Designing a minibinder against an Acetobacteraceae antibiotic biosynthesis monooxygenase

A surface rich in small side chains gives a binder little to grip. This site on the antibiotic biosynthesis monooxygenase from Acetobacteraceae spanned helices and adjoining loops, where alanines, a glycine, a serine and a threonine lay among a few larger nonpolar and ionizable residues. The chemical problem was to cover that uneven surface closely without burying polar groups that had no partner.

Target sequence: MSERTAFVVIAEFVARPERMGDFLVECRADAASSVGLEPGCRSFDAVVPDDAPDHVVLYEVYDSAAAFAAHKATAHYARFAQAVAEMTVGTPVVRSCTRVG

Starting binder, 77 residues: QDFVDILREKVEEFRRNGGLTSQVARLILEDFRFEVRLLAAEAGGDGELSEEQARQVLEKFLRRLRAVARRRRRRQQ

Predicted complex (target, then binder):
């Protein structure tokens, strides 16, 4: 077993071309606040696929579903949600995942 | 009552005592300010929180401050 049951979230966004730089700032801010302020956030990585440079994928690991719910109740999550609404197109693809390795 | 100043003073106390980095202290205050702004916007036209709302937000953030500080002490031991 992993050290503890992990609740994994993978989220993918497509930034507006002119807003990608601003969106990356917001992704980094959400990552820093989540790791720094949430006892239940184990890690929060933001990556850009090499073959899709206008995409951002967030790989987020929480202690539990309750920890992810707590994340969604934070002010930094609300700030990030506003950034998504302003700076991205389409509907984000957000998946909760089972860690198998 | 100035709830921002109460939180700021407590955050600085924890920072001076090694319970927070300067970055984490800044992040807590940014979240507090943003949450106050969101709640004030939801309150309608006057843009102010009631005293009860402000106390609840302050207490929430004081709990978070303590939890963050406990996490850092564990890592230092």
């Amino acid at each position: 077993m992993s050290e503890r049951t992990a609740f994994v979230v993978i989220a993918e966004f497509v930034a507006r071309p002119e807003r990608m730089g601003d969106f990356l700032v917001e992704c980094r801010a959400d990552a820093a606040s989540s790791v720094g302020l949430e006892p239940g956030c184990r890690s929060f990585d933001a990556v850009v696929p090499d073959d899709a440079p206008d995409h951002v994928v967030l790989y987020e690991v929480y202690d539990s579903a309750a920890a992810f719910a707590a994340h969604k109740a934070t002010a930094h999550y609300a700030r990030f949600a506003q950034a998504v609404a302003e700076m991205t197109v389409g509907t984000p693809v957000v998946r909760s995942c089972t860690r198998v390795g | 009552q100035d709830f921002v100043d109460i939180l700021r003073e407590k955050v600085e106390e924890f920072r001076r005592n090694g319970g927070l980095t300067s970055q984490v202290a800044r992040l807590i205050l940014e979240d507090f300010r943003f949450e106050v702004r969101l709640l004030a916007a939801e309150a309608g036209g006057d843009g102010e929180l009631s005293e009860e709302q402000a106390r609840q937000v302050l207490e929430k953030f004081l709990r978070r401050l303590r939890a963050v500080a406990r996490r850092r002490r564990r890592r230092q031991q």

All complexes described here were modelled, so the contacts and binding outcomes are predictions rather than measurements. Each mutant was made from the baseline, meaning the best design up to that point, and compared with it. Substitutions always refer to the binder.

F34L/R71K was predicted to strengthen binding and became the baseline. In binder helix 2, F34 had lain against target A75, A78 and R79. The smaller leucine kept only A75, which also gained a contact with binder L38 and lost one with binder D31. In helix 3, R71 had only grazed target E38, P39 and C41, whereas lysine rested on P39 and hydrogen-bonded to the backbone of P39 and C41. Lysine's ammonium group suits exposed loop carbonyls, although either substitution could have supplied the gain.

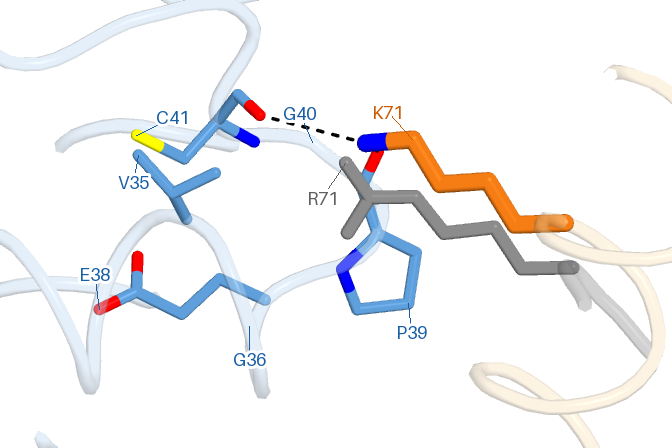
R71K, with the old side chain in gray, the new one in orange, and target V35, G36, E38, P39, G40 and C41 in blue. These views use one predicted model apiece and draw its polar contacts as dashes; the description keeps to bonds found in a majority of the models.

E35W was predicted to weaken binding greatly. The glutamate in helix 2 had just brushed target A75, and with tryptophan the binder could not be placed reliably. The rigid indole may have been too bulky for that space.

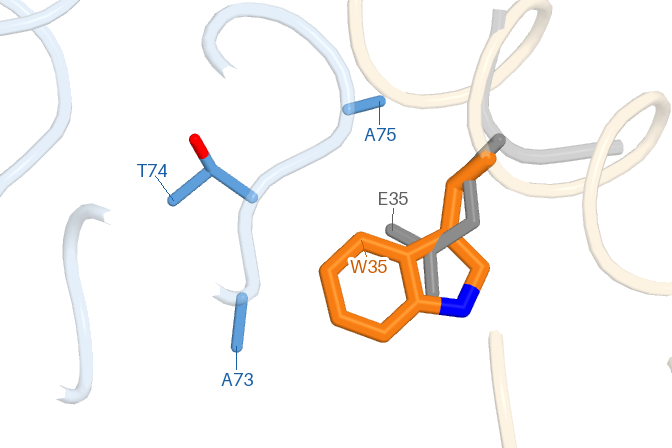
E35W beside target A73, T74 and A75.

L27Y scored far below the baseline. This helix 2 leucine had made nonpolar contacts with target A32 and L37, and the mutant had no dependable binding mode. A larger ring tipped with a hydroxyl probably fitted that patch poorly.

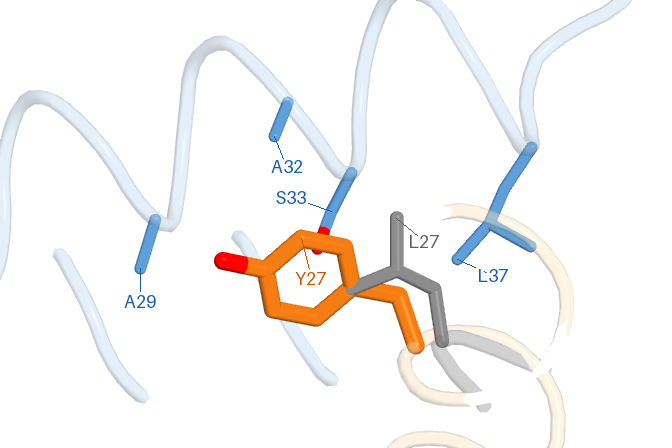
L27Y with target A29, A32, S33 and L37.

E9R/V24Q/R64Q was predicted to boost binding and was carried forward. In helix 2, V24 had skimmed target G36 and L37, while glutamine settled against G36 and hydrogen-bonded to its backbone, which glycine leaves accessible. Binder position 9, in helix 1, made no lasting contact either way, and position 64, in helix 3, kept a faint touch on target L37 but lost one on T74. Elsewhere, binder L27 lost target A32, and binder D31 and K71 lost their bonds to the backbones of target H76 and C41, respectively. Q24 offered a plausible source of the gain, but it was not tested alone.

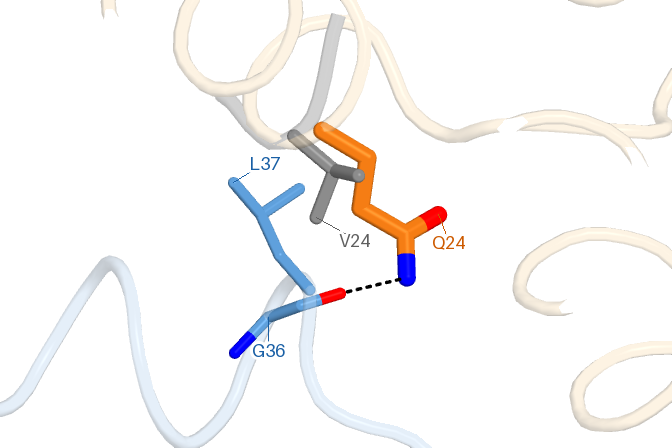
V24Q next to target G36 and L37.

With L27K/I28K/K71R, the modelled interface deteriorated severely. Binder L27 and I28 had both covered target L37, and K71 had held target P39. No credible complex remained, perhaps because lysines placed around a leucine would have to shed water with no opposite charge to compensate.

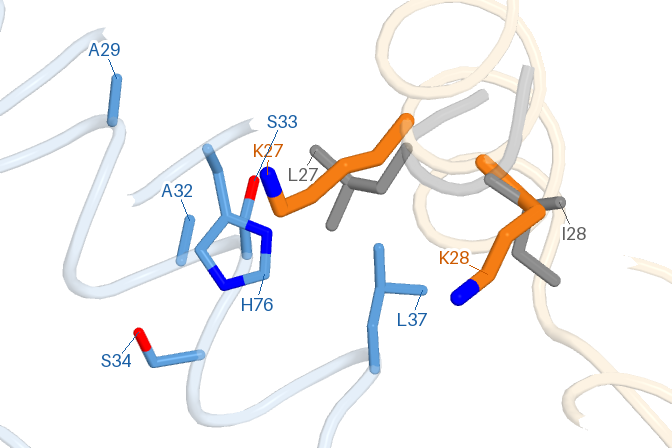
L27K and I28K laid onto the earlier design's pose, near target A32, S33, L37 and H76.

Q24D/K71R was predicted to diminish binding. The shorter aspartate lost the glutamine's bond to target G36 and only grazed G36 and L37. Arginine stayed against target P39 but moved its hydrogen bonding to the backbone of target V35, G36 and E38. A carboxylate cannot donate a hydrogen bond to a carbonyl, so the loss at binder position 24 may have outweighed anything the arginine added.

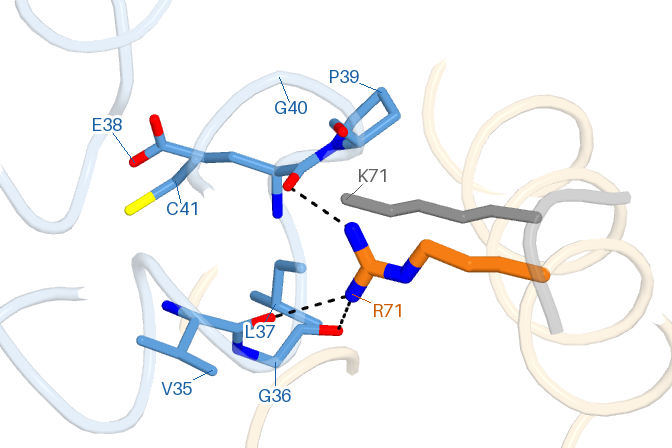
K71R beside the target stretch from V35 to C41.

D31F was predicted to be highly damaging. In helix 2, D31 had nestled against target L37, A75 and H76 and hydrogen-bonded to H76. Phenylalanine adds bulk and cannot make that bond, which probably explained why the mutant found no convincing position on the target.

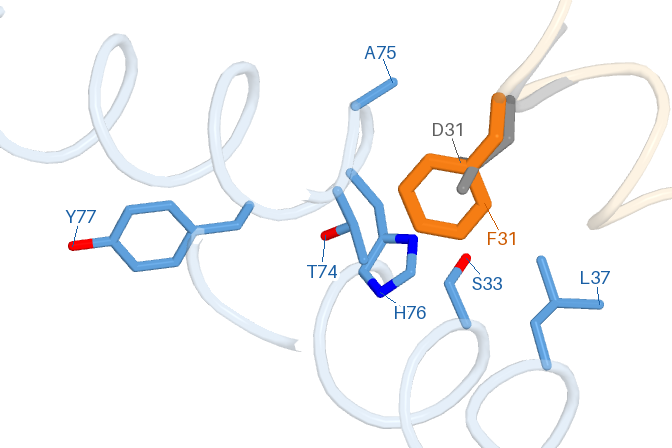
D31F laid onto the earlier design's pose, among target S33, L37, T74, A75, H76 and Y77.

D31E was predicted to be tolerated, scoring about level with the baseline, which kept D31. Glutamate preserved the aspartate's contacts and added bonds to the backbone of target A75 and H76, while binder K71 gained bonds to the backbone of target E38 and C41. These additions brought no clear benefit, suggesting that a carboxylate near H76 mattered more than its exact reach.

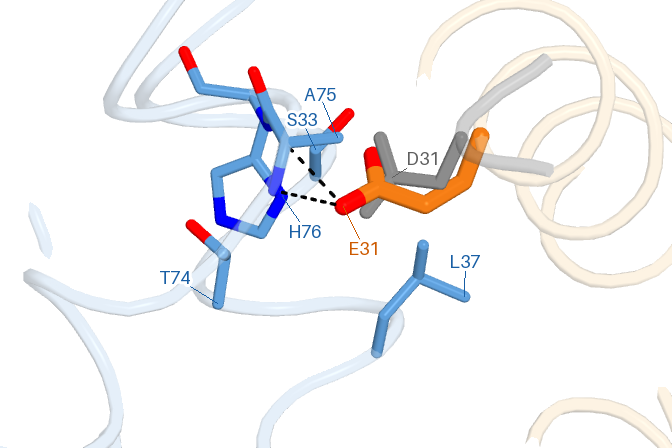
D31E with target S33, L37, T74, A75 and H76.

Q23R/Q24F/E30V scored far below the baseline. Along helix 2, Q23 had lightly touched target A32, Q24 had bonded to target G36, and E30 had formed a salt bridge with target R79. The mutant's placement was uncertain. Phenylalanine and valine could not reproduce those polar interactions, a likely cost, though the share of each substitution remained unknown.

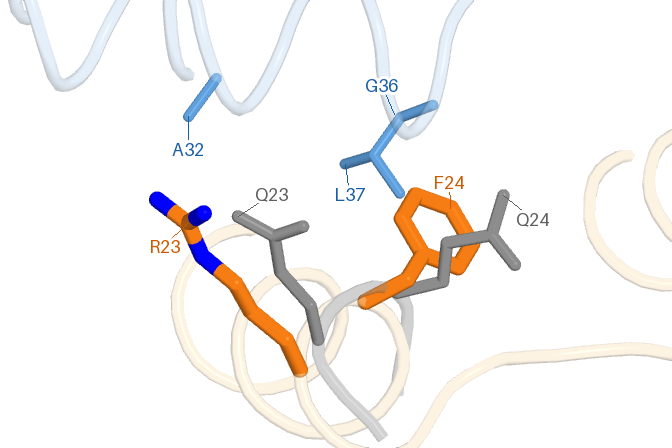
Q24F and Q23R laid onto the earlier design's pose, near target A32, G36 and L37.

E35P/L38F/K71R was predicted to weaken binding sharply. Binder E35 had brushed target A75, binder L38 had lain on target A75 and A78, and binder K71 had bonded to target P39. No reliable complex emerged. Proline lacks a backbone amide hydrogen and may have distorted helix 2, while phenylalanine may have crowded the alanines.

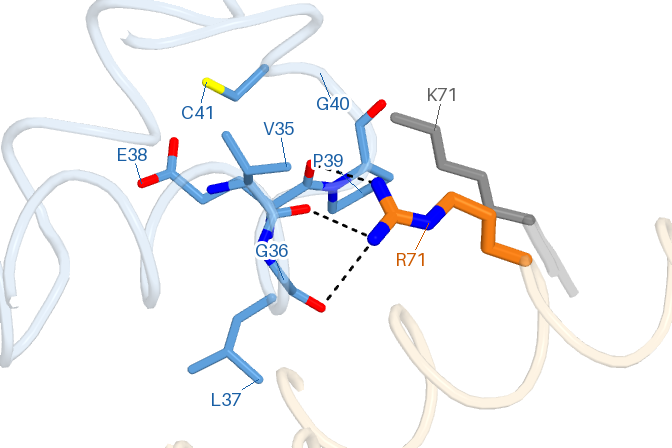
K71R alongside target residues V35 through C41.

I28L/D31E/E35D was predicted to diminish binding. L28 still contacted target L37, D35 remained marginal at target A75, and E31 repeated the contacts it had made alone. Binder L27 regained target A32, but the salt bridge between binder E30 and target R79 disappeared. Since D31E alone had been tolerated, the cost probably came from the other substitutions or the combination, possibly through that lost bridge.

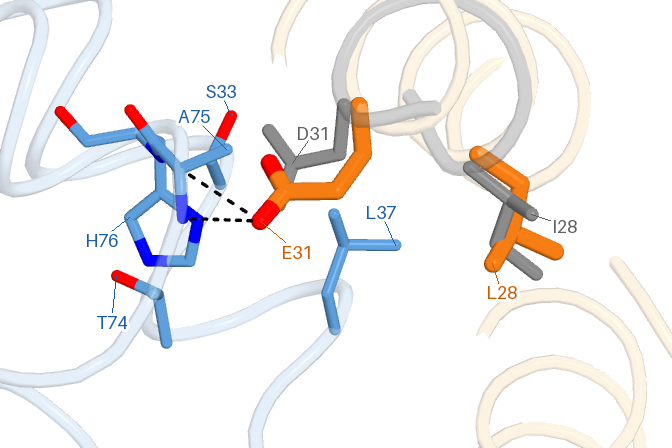
D31E and I28L with target S33, L37, T74, A75 and H76.

With D31N/E35L/L38V, the modelled interface deteriorated greatly. All three original residues had faced target A75, with D31 also bonding to target H76, and the mutant could not be positioned with confidence. Asparagine kept the aspartate's size but removed its charge, while valine shortened the side chain at position 38 and is less suited to helices than leucine. Either could have contributed, as could E35L.

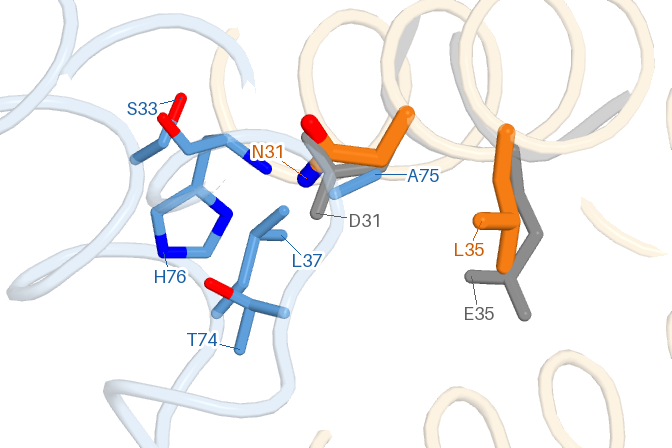
D31N and E35L laid onto the earlier design's pose, beside target S33, L37, T74, A75 and H76.

I28V/E35R/K71R scored below the baseline. Valine retained the contact with target L37. R35 went beyond the glutamate's light touch, lying against target A75 and bonding to the backbone of target A73. R71 stayed on target P39 but exchanged the bond there for others to the backbone of target V35, E38 and C41. These contacts did not explain the decline.

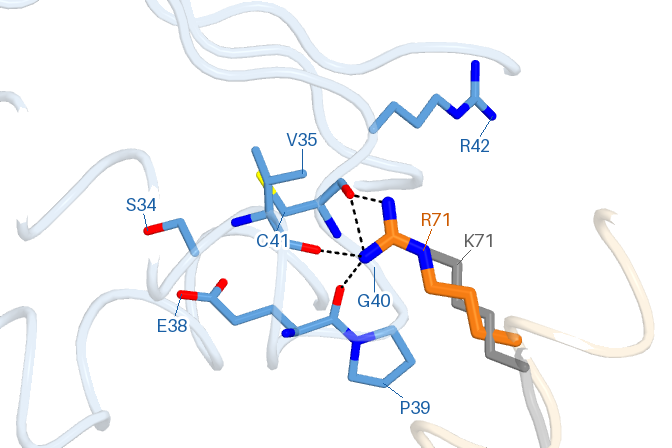
K71R near target S34, V35 and E38 through R42.

I28M/D31Y/K71N was predicted to be severely damaging. The original residues had covered target L37 and bonded to target H76 and P39, and no trustworthy arrangement replaced them. Tyrosine probably posed the same problem as phenylalanine at binder position 31, and asparagine may have been too short to reach the target loop.

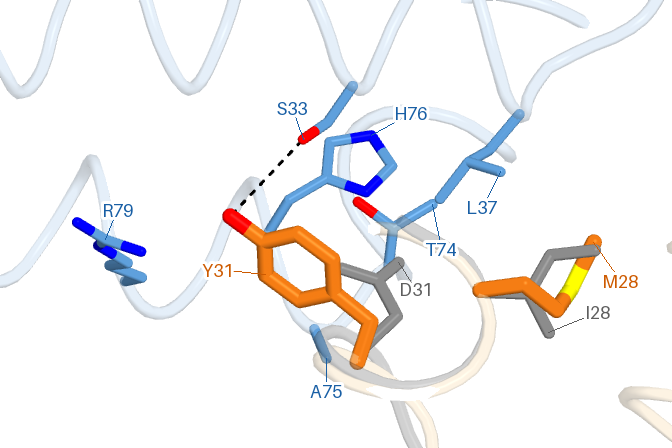
D31Y and I28M among target S33, L37, T74, A75, H76 and R79.

Q64T was predicted to be advantageous and joined the baseline. Threonine, like glutamine, only skimmed target L37, so its direct contact did not account for the gain. Binder K71 recovered its bond to the backbone of target C41, which hinted at a subtle change in how helix 3 sat.

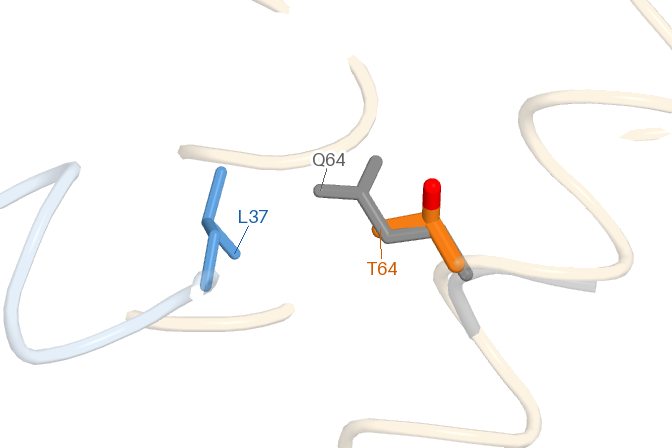
Q64T next to target L37.

E30Y/L34W was predicted to weaken binding greatly. In the baseline, binder E30 had paired with target R79, and binder L34 had rested on target A75 and R79. The mutant had no well-defined binding mode. Removing the charge partner and introducing large rings against the target helix were both plausible causes.

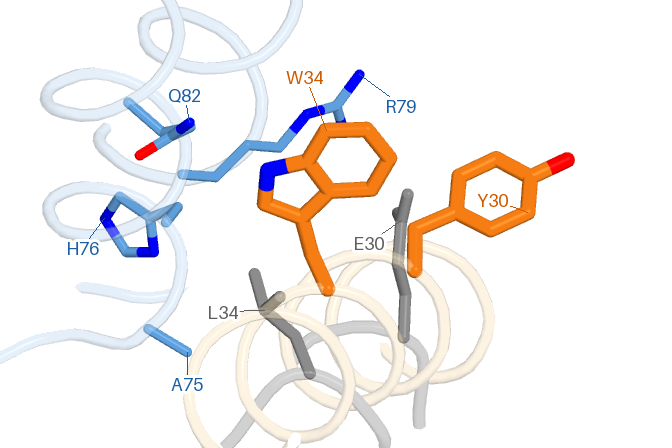
L34W and E30Y with target A75, H76, R79 and Q82.

With I28F/E35M/G45P, the modelled interface improved, and all three substitutions were kept. Phenylalanine maintained the isoleucine's contact with target L37. Methionine lay against target T74 and A75, where glutamate had hardly reached A75, and its flexible nonpolar chain may have followed the surface better than tryptophan could. Position 45, in a binder loop, had no persistent target contact before or after. Binder D31 also regained its bond to the backbone of target H76, and binder A67 met target P39. No single substitution could be credited.

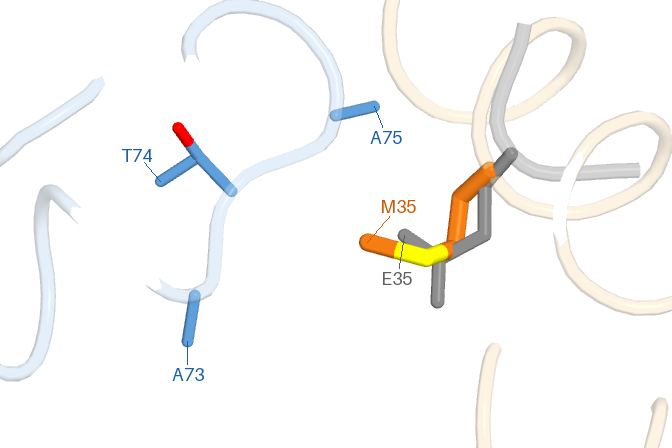
E35M beside target A73, T74 and A75.

This mutant was the best design overall and scored far above the start, with a confidently predicted interface. It carried E9R/V24Q/I28F/F34L/E35M/G45P/R64T/R71K.

Final binder: QDFVDILRRKVEEFRRNGGLTSQQARLFLEDFRLMVRLLAAEAGPDGELSEEQARQVLEKFLRTLRAVARKRRRRQQ

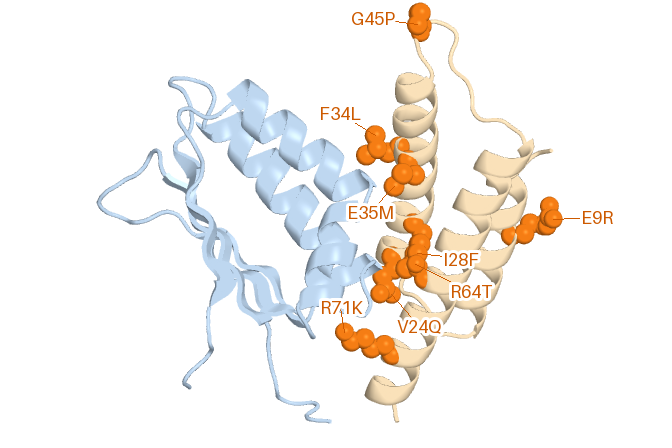
The whole final complex, with the target in pale blue, the binder in pale orange and the side chains that differ from the start as orange spheres.

The predictions favored a binder whose helices 2 and 3 covered the target's nonpolar patches and supplied polar partners beside them. Target L37 was best surrounded by hydrophobic side chains at binder positions 27, 28 and 68, here leucine, phenylalanine and valine. The patch around target A75 suited nonaromatic, nonpolar residues, namely binder L34, M35 and L38. The favored polar residues on the binder were an aspartate or glutamate at 31 for target H76, a glutamate at 30 for target R79, a glutamine at 24 for the backbone of target G36, and a lysine at 71 for the loop around target P39. Threonine was preferred to glutamine at 64 despite making little contact.

The clearest things to avoid in the binder were tyrosine at 27, phenylalanine at 31 and tryptophan at 35, each predicted to be highly damaging alone. Lysines facing target L37, proline within helix 2, loss of the acid at 30 and a return to arginine at 71 appeared only in lower-scoring combinations, so the case against each was less certain. Additional hydrogen bonds did not by themselves ensure stronger predicted binding.